User: The target is an immunity protein from Enterobacterales, or possibly one domain of it: MERIDKNKFKVMLRDESIDDLLTILAPRMPLHRLDPLMIRSRKENITNTELIESFDKLYKAGILITGENGQVAKGPNWDEPEFIKSGKYN
The starting design is a 65-residue minibinder: MTLEELKNLPNPTLEQVESFKEDAKAEIRRNPGKSWSQNAKAYKKFFYAPRLIRLVKERDAAEAQ

A model of the two together, with the target as the first chain:
Amino acid sequence: MERIDKNKFKVMLRDESIDDLLTILAPRMPLHRLDPLMIRSRKENITNTELIESFDKLYKAGILITGENGQVAKGPNWDEPEFIKSGKYN
Amino acid sequence: MTLEELKNLPNPTLEQVESFKEDAKAEIRRNPGKSWSQNAKAYKKFFYAPRLIRLVKERDAAEAQ
Repeated sequence: MERIDKNKFKVMLRDESIDDLLTILAPRMPLHRLDPLMIRSRKENITNTELIESFDKLYKAGILITGENGQVAKGPNWDEPEFIKSGKYN
Repeated sequence: MTLEELKNLPNPTLEQVESFKEDAKAEIRRNPGKSWSQNAKAYKKFFYAPRLIRLVKERDAAEAQ
């Protein structure tokens, strides 16, 4: 993430799936920052329903969990999304 | 049911906690124009429920042994 420049980060937020974005971003920032970031970047494409359904799916899969302080954290089945592994935005 | 009431249940069933989550999801769906911060109570319920579901499943599995 630290290696992605600002313009590539905006393209990433616009183009990657909600599931993949939440997988990489939700453990890295508080939800009150993540929510507007996701909505602003995809303006008309993310509904509250899509957001909670993606979180619900990721929780059920063990990819994300709720940590001790109520924050979203990496779950036992967490792994980097393919777009990160492939270096798409490097 | 409020989040505080759920937290204080002494031995919630899996059905109760799953229903709590689905109720929170329904509340969020009913307010599509509200952000997380504008509808914080419903989102807090939604994000807390998976933790409790996991704990209840672990408790039930331990009791079955």
Where do they meet?

Model: The binder's second and third helices and their connecting loop cover a mostly helical site. There the target offers hydrophobic L31, I52, F55, Y59 and V72, polar N48, and acidic D35, E53 and D56. All structures and outcomes here come from comparing computer predictions, not from measurement. Each round alters the binder and is judged against the best design so far.

User: What do R29W in helix 2 and R54L in helix 3 do together?

Model: They are predicted to be very harmful. Binder R29 lies against target T49 and forms a salt bridge with E53, while R54 has no stable partner. With both replaced, the binder cannot be placed reliably, and neither substitution can be singled out. The starting design stays.

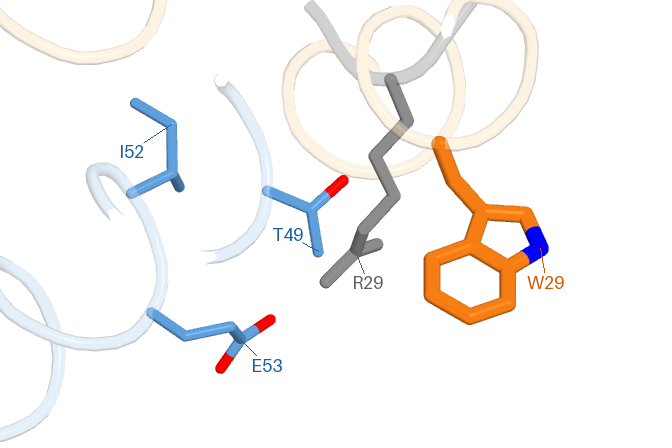
R29W beside target T49, I52 and E53, with the old side chain gray, the new one orange and target residues blue. Throughout, dashed lines are the polar contacts of just the one model drawn; the text goes by what most predictions agree on, which may be fewer bonds.

User: What about R54Q alone?

Model: It is predicted to be harmless, with no real gain, and is not kept. Neither arginine nor glutamine makes a lasting contact with the target, so the charge here seems dispensable.

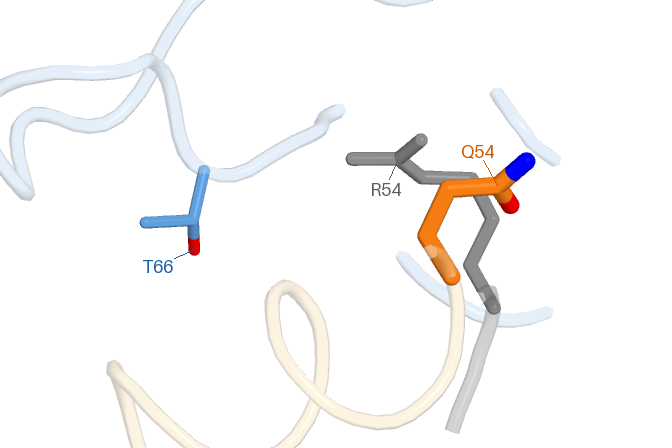
R54Q near target T66.

User: And R29A?

Model: This also comes out as harmless in the prediction, and is set aside. Alanine gives up the bridge to target E53 and only grazes T49. Meanwhile binder W36 picks up target L51 and F55, which may offset the loss.

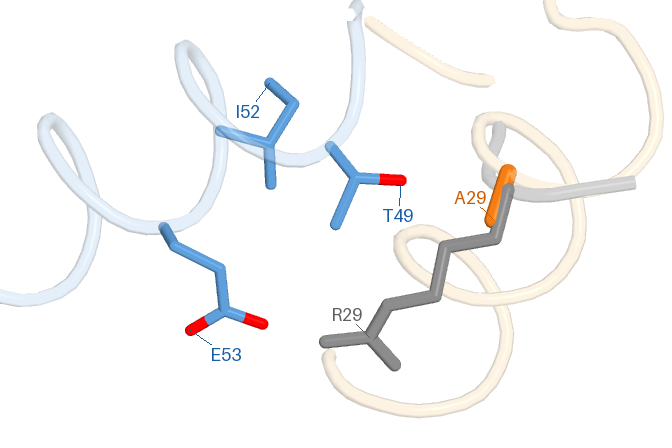
R29A with target T49, I52 and E53.

User: How does W36Y, in the loop, fare?

Model: The predicted effect is neutral, so tryptophan stays. Both rings rest on target L31 and H32, but tyrosine loses the packing and backbone hydrogen bond with D35. The smaller ring apparently covers enough of this patch.

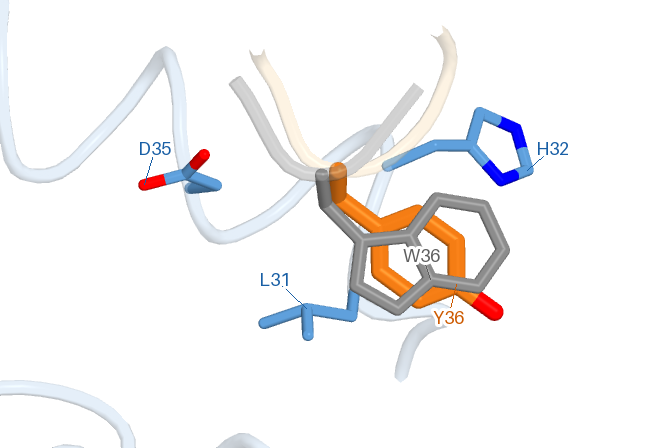
W36Y with target L31, H32 and D35.

User: What if the loop takes N31Q and S35T?

Model: The pair is predicted to be harmless but no better, and is not adopted. Binder Q31 makes a backbone hydrogen bond to target N48, which asparagine only brushed. Threonine, like serine, hardly reaches target D35.

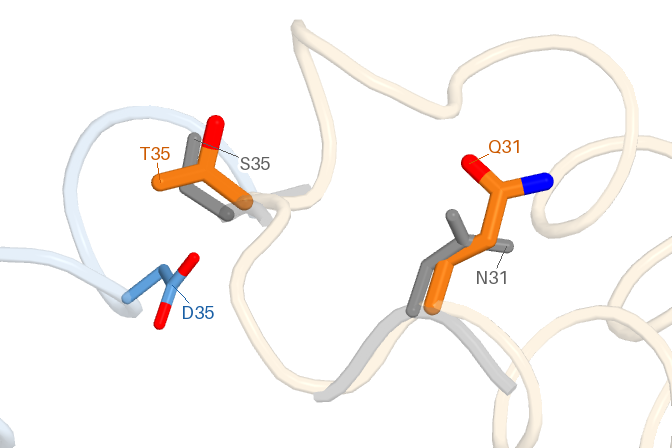
N31Q and S35T near target D35.

User: Next, S35G in the loop with R51G in helix 3?

Model: Together they are predicted to be helpful, and this becomes the best design so far. Binder G35 lightly touches target N48 as well as D35, while G51 loses the arginine's hydrogen bond to the backbone of target T66. These contacts don't explain the gain. Glycine's flexibility might let the binder settle differently, but neither substitution can take the credit alone.

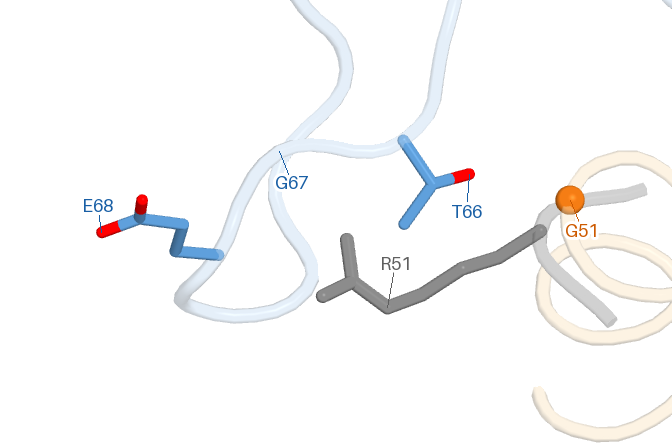
R51G with target T66, G67 and E68.

User: On that design, what does F46I do in helix 3?

Model: It is predicted to be harmful and is dropped. The phenylalanine lies across target I52, F55 and D56, whereas the shorter, branched isoleucine just skims I52. The binder shifts, its W36 finds other hydrophobic partners, and its K25 loses a salt bridge to target E53 present in the best design so far. The ring's reach probably helps seat the helix.

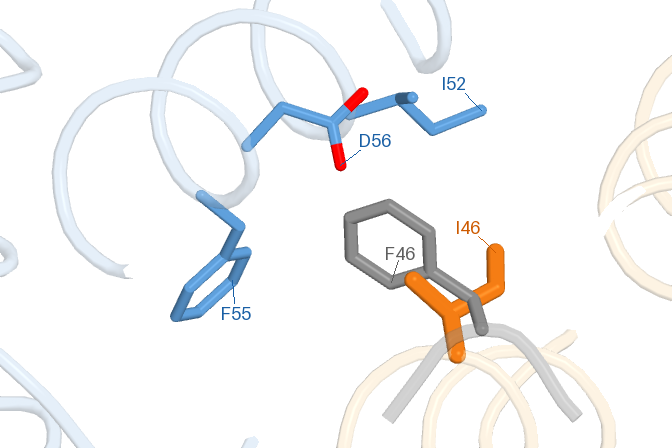
F46I with target I52, F55 and D56.

User: And K21R in helix 2?

Model: The prediction is that it is very harmful, so lysine stays. Arginine keeps the salt bridge to target D56 and no longer sits near the like-charged K60, though binder K25 loses E53. That hardly accounts for so large a drop; perhaps the broader charged tip fits less well.

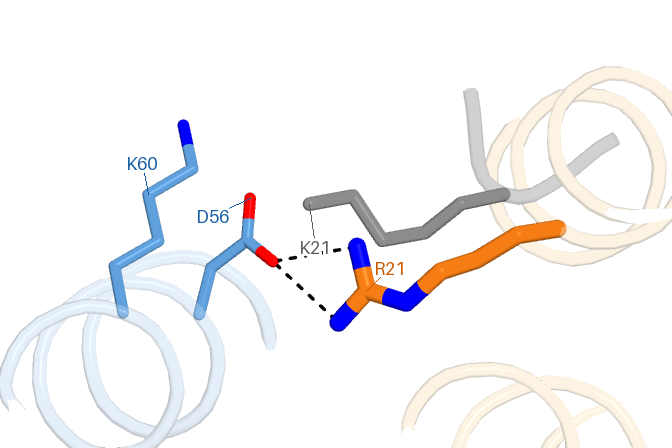
K21R with target D56 and K60.

User: What happens with K25Y in helix 2 and F47Y in helix 3?

Model: This combination is predicted to be severely harmful and is discarded. Binder K25 normally lies along target I52 and pairs with E53 and D56. Binder F47 nestles among target L31, F55, Y59 and V72, with a backbone hydrogen bond to T66. The two tyrosines remove a charge and add a hydroxyl in hydrophobic surroundings, and no dependable arrangement emerges.

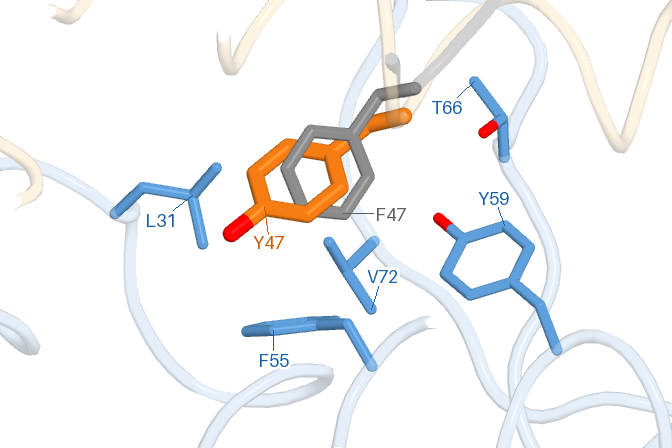
F47Y with target L31, F55, Y59, T66 and V72.

User: How about F47Y by itself?

Model: Alone it is predicted to be harmful, though less so, and is not kept. Tyrosine holds on to target L31 and F55 but loses Y59, V72 and the bond to T66, and binder W36 comes off L31. The hydroxyl probably suits this pocket poorly. The milder result suggests that K25Y adds damage of its own in the pair.

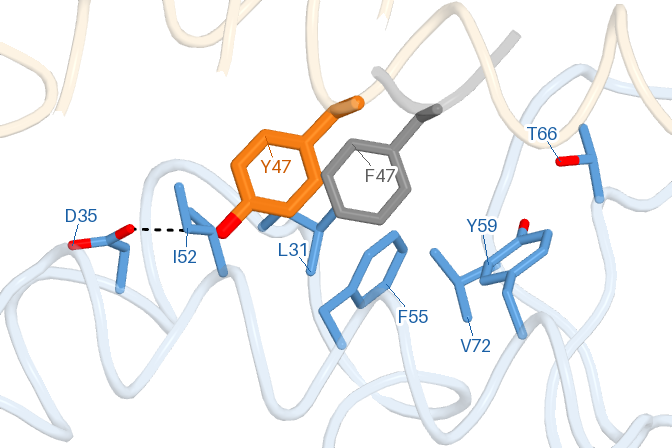
F47Y among target L31, F55, Y59, T66 and V72.

User: And F47L?

Model: Leucine is predicted to be harmless, but without an advantage it is not carried forward. It retains target F55, Y59 and the bond to T66, while losing L31 and V72. The binder's loop gains backbone hydrogen bonds to target N48 and D35, and its K25 loses E53. Set beside tyrosine, this suggests that being nonpolar matters more here than being aromatic.

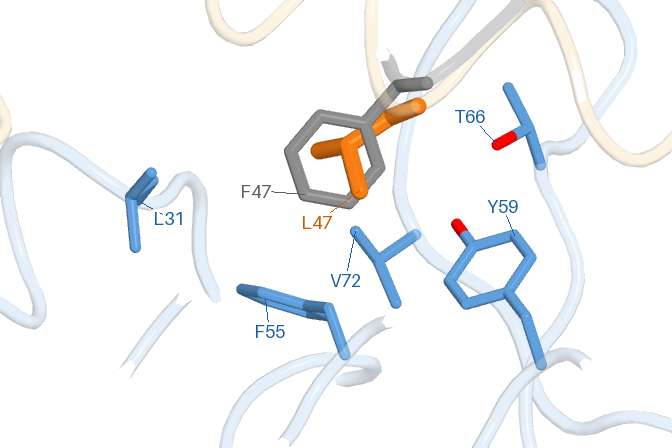
F47L with target L31, F55, Y59, T66 and V72.

User: What does K21Q do?

Model: It is predicted to be harmful, and lysine remains. Uncharged glutamine cannot form the salt bridge and only brushes target D56. Binder K25 also loses E53 and binder R29 leaves T49, despite small gains in the loop. Since arginine does worse still, the position seems to need lysine's shape as well as its charge.

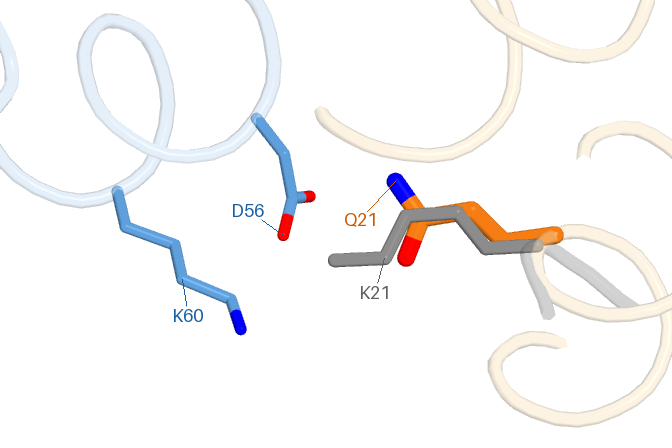
K21Q with target D56 and K60.

User: What about Y43M and F46L, both in helix 3?

Model: A harmful effect is predicted, so both rings stay. Binder Y43 rests on target I52, but methionine finds no lasting contact. Leucine at 46 only grazes I52 and loses F55 and D56. New backbone bonds to target N48 apparently cannot make up for this, though the blame can't be divided between the substitutions.

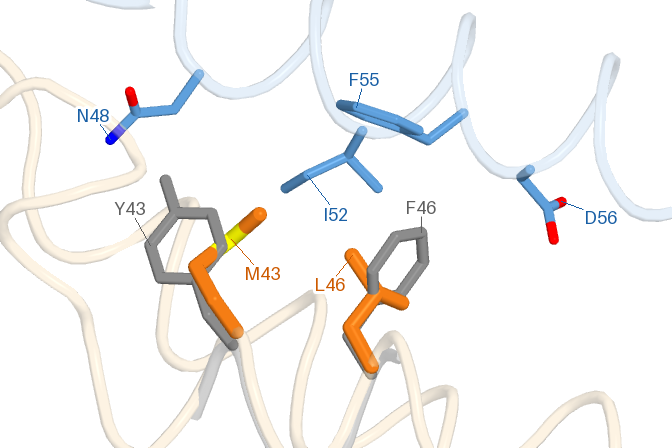
F46L and Y43M with target N48, I52, F55 and D56.

User: And I28H in helix 2 with F46Y?

Model: These are predicted to be very harmful and are left behind. Binder I28 and F46 both press on target I52, and with the replacements the complex has no trustworthy placement. Each brings a polar group to a hydrophobic contact, so either or both could be responsible.

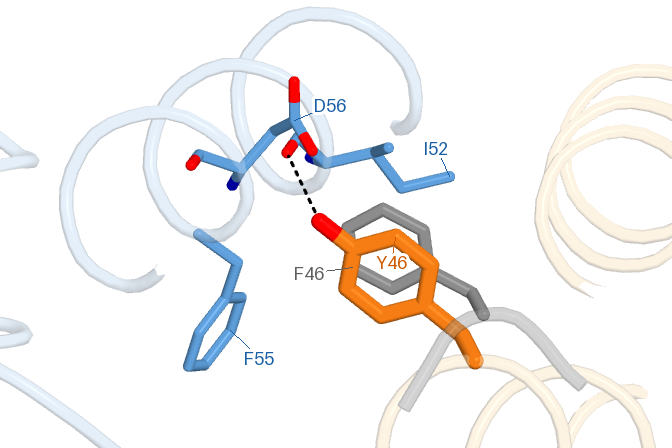
F46Y with target I52, F55 and D56.

User: What does W36Y do now that the two glycines are present?

Model: Here it is predicted to be helpful, and it joins the best design so far. In this background, tryptophan packs only against target L31, with a backbone hydrogen bond to D35. Tyrosine keeps both and adds packing on H32 and D35. The same substitution was neutral earlier, so its value appears to depend on its surroundings, possibly the neighboring binder G35.

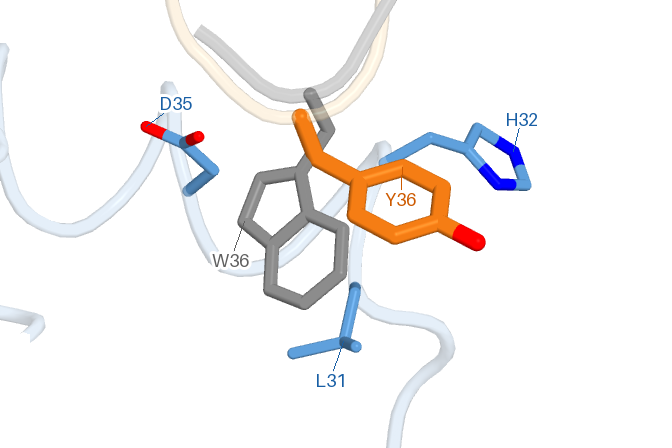
W36Y beside target L31, H32 and D35.

User: How does F46A fare?

Model: It is predicted to be strongly harmful and is not taken up. A methyl group cannot span target I52, F55 and D56 as the ring does, and the binder's position becomes uncertain. This fits the smaller loss with isoleucine, which retains more bulk.

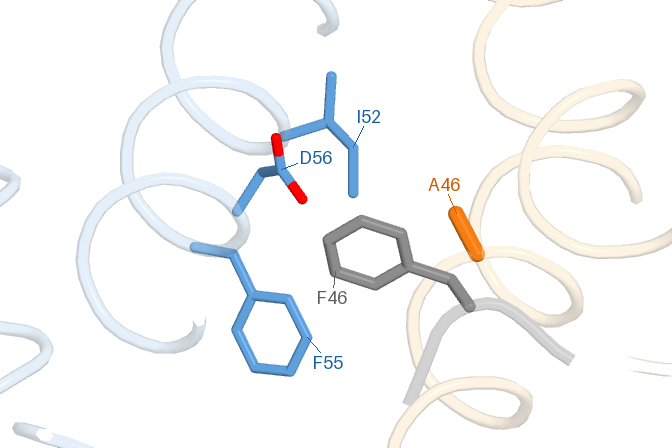
F46A with target I52, F55 and D56.

User: And P50L in helix 3?

Model: The substitution is predicted to be helpful and is kept. Proline touches only target Y59, while leucine reaches D56 too. Binder K21 now also packs against D56 and binder R54 against target I65, although F47 gives up Y59 and its bond to T66. Leucine probably fills the space better, and removing proline may also ease the helix.

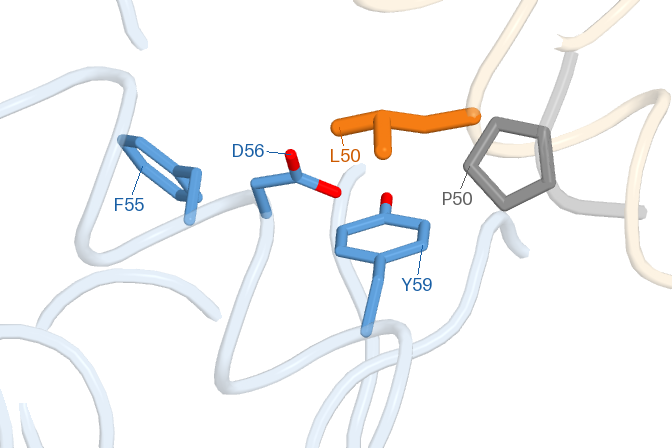
P50L with target F55, D56 and Y59.

User: Which design is best overall, and what does this target want?

Model: The best carries S35G, W36Y, P50L and R51G, and is predicted to be far better than the start, with a confidently modelled interface: MTLEELKNLPNPTLEQVESFKEDAKAEIRRNPGKGYSQNAKAYKKFFYALGLIRLVKERDAAEAQ

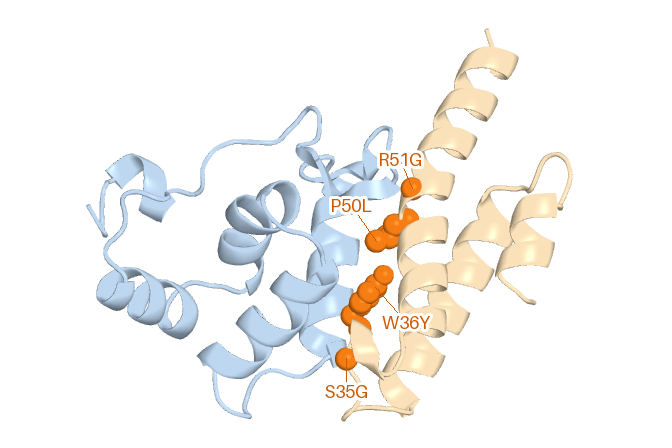
The final complex, with the target pale blue, the binder pale orange and side chains that differ from the start as orange spheres.

The predictions favor a hydrophobic center. Binder position 46 wants phenylalanine over target I52, F55 and D56, flanked by binder I28 and Y43 on I52. Position 47 wants a nonpolar side chain, phenylalanine or leucine, against target F55, and position 50 does better with leucine on target D56 and Y59.

Around that center, they favor lysine at 21, paired with target D56, and probably at 25, paired with E53 and D56. The loop anchors through backbone hydrogen bonds to target N48 and D35, and with glycines at 35 and 51, tyrosine at 36 best covers target L31, H32 and D35. The arginines at 29 and 54 each tolerated a smaller replacement in the starting design, though tryptophan and leucine together fared badly there.

They argue against shrinking F46, putting tyrosine at 47, bringing polar groups to 28 and 46 together, or replacing K21, even with a residue of the same charge.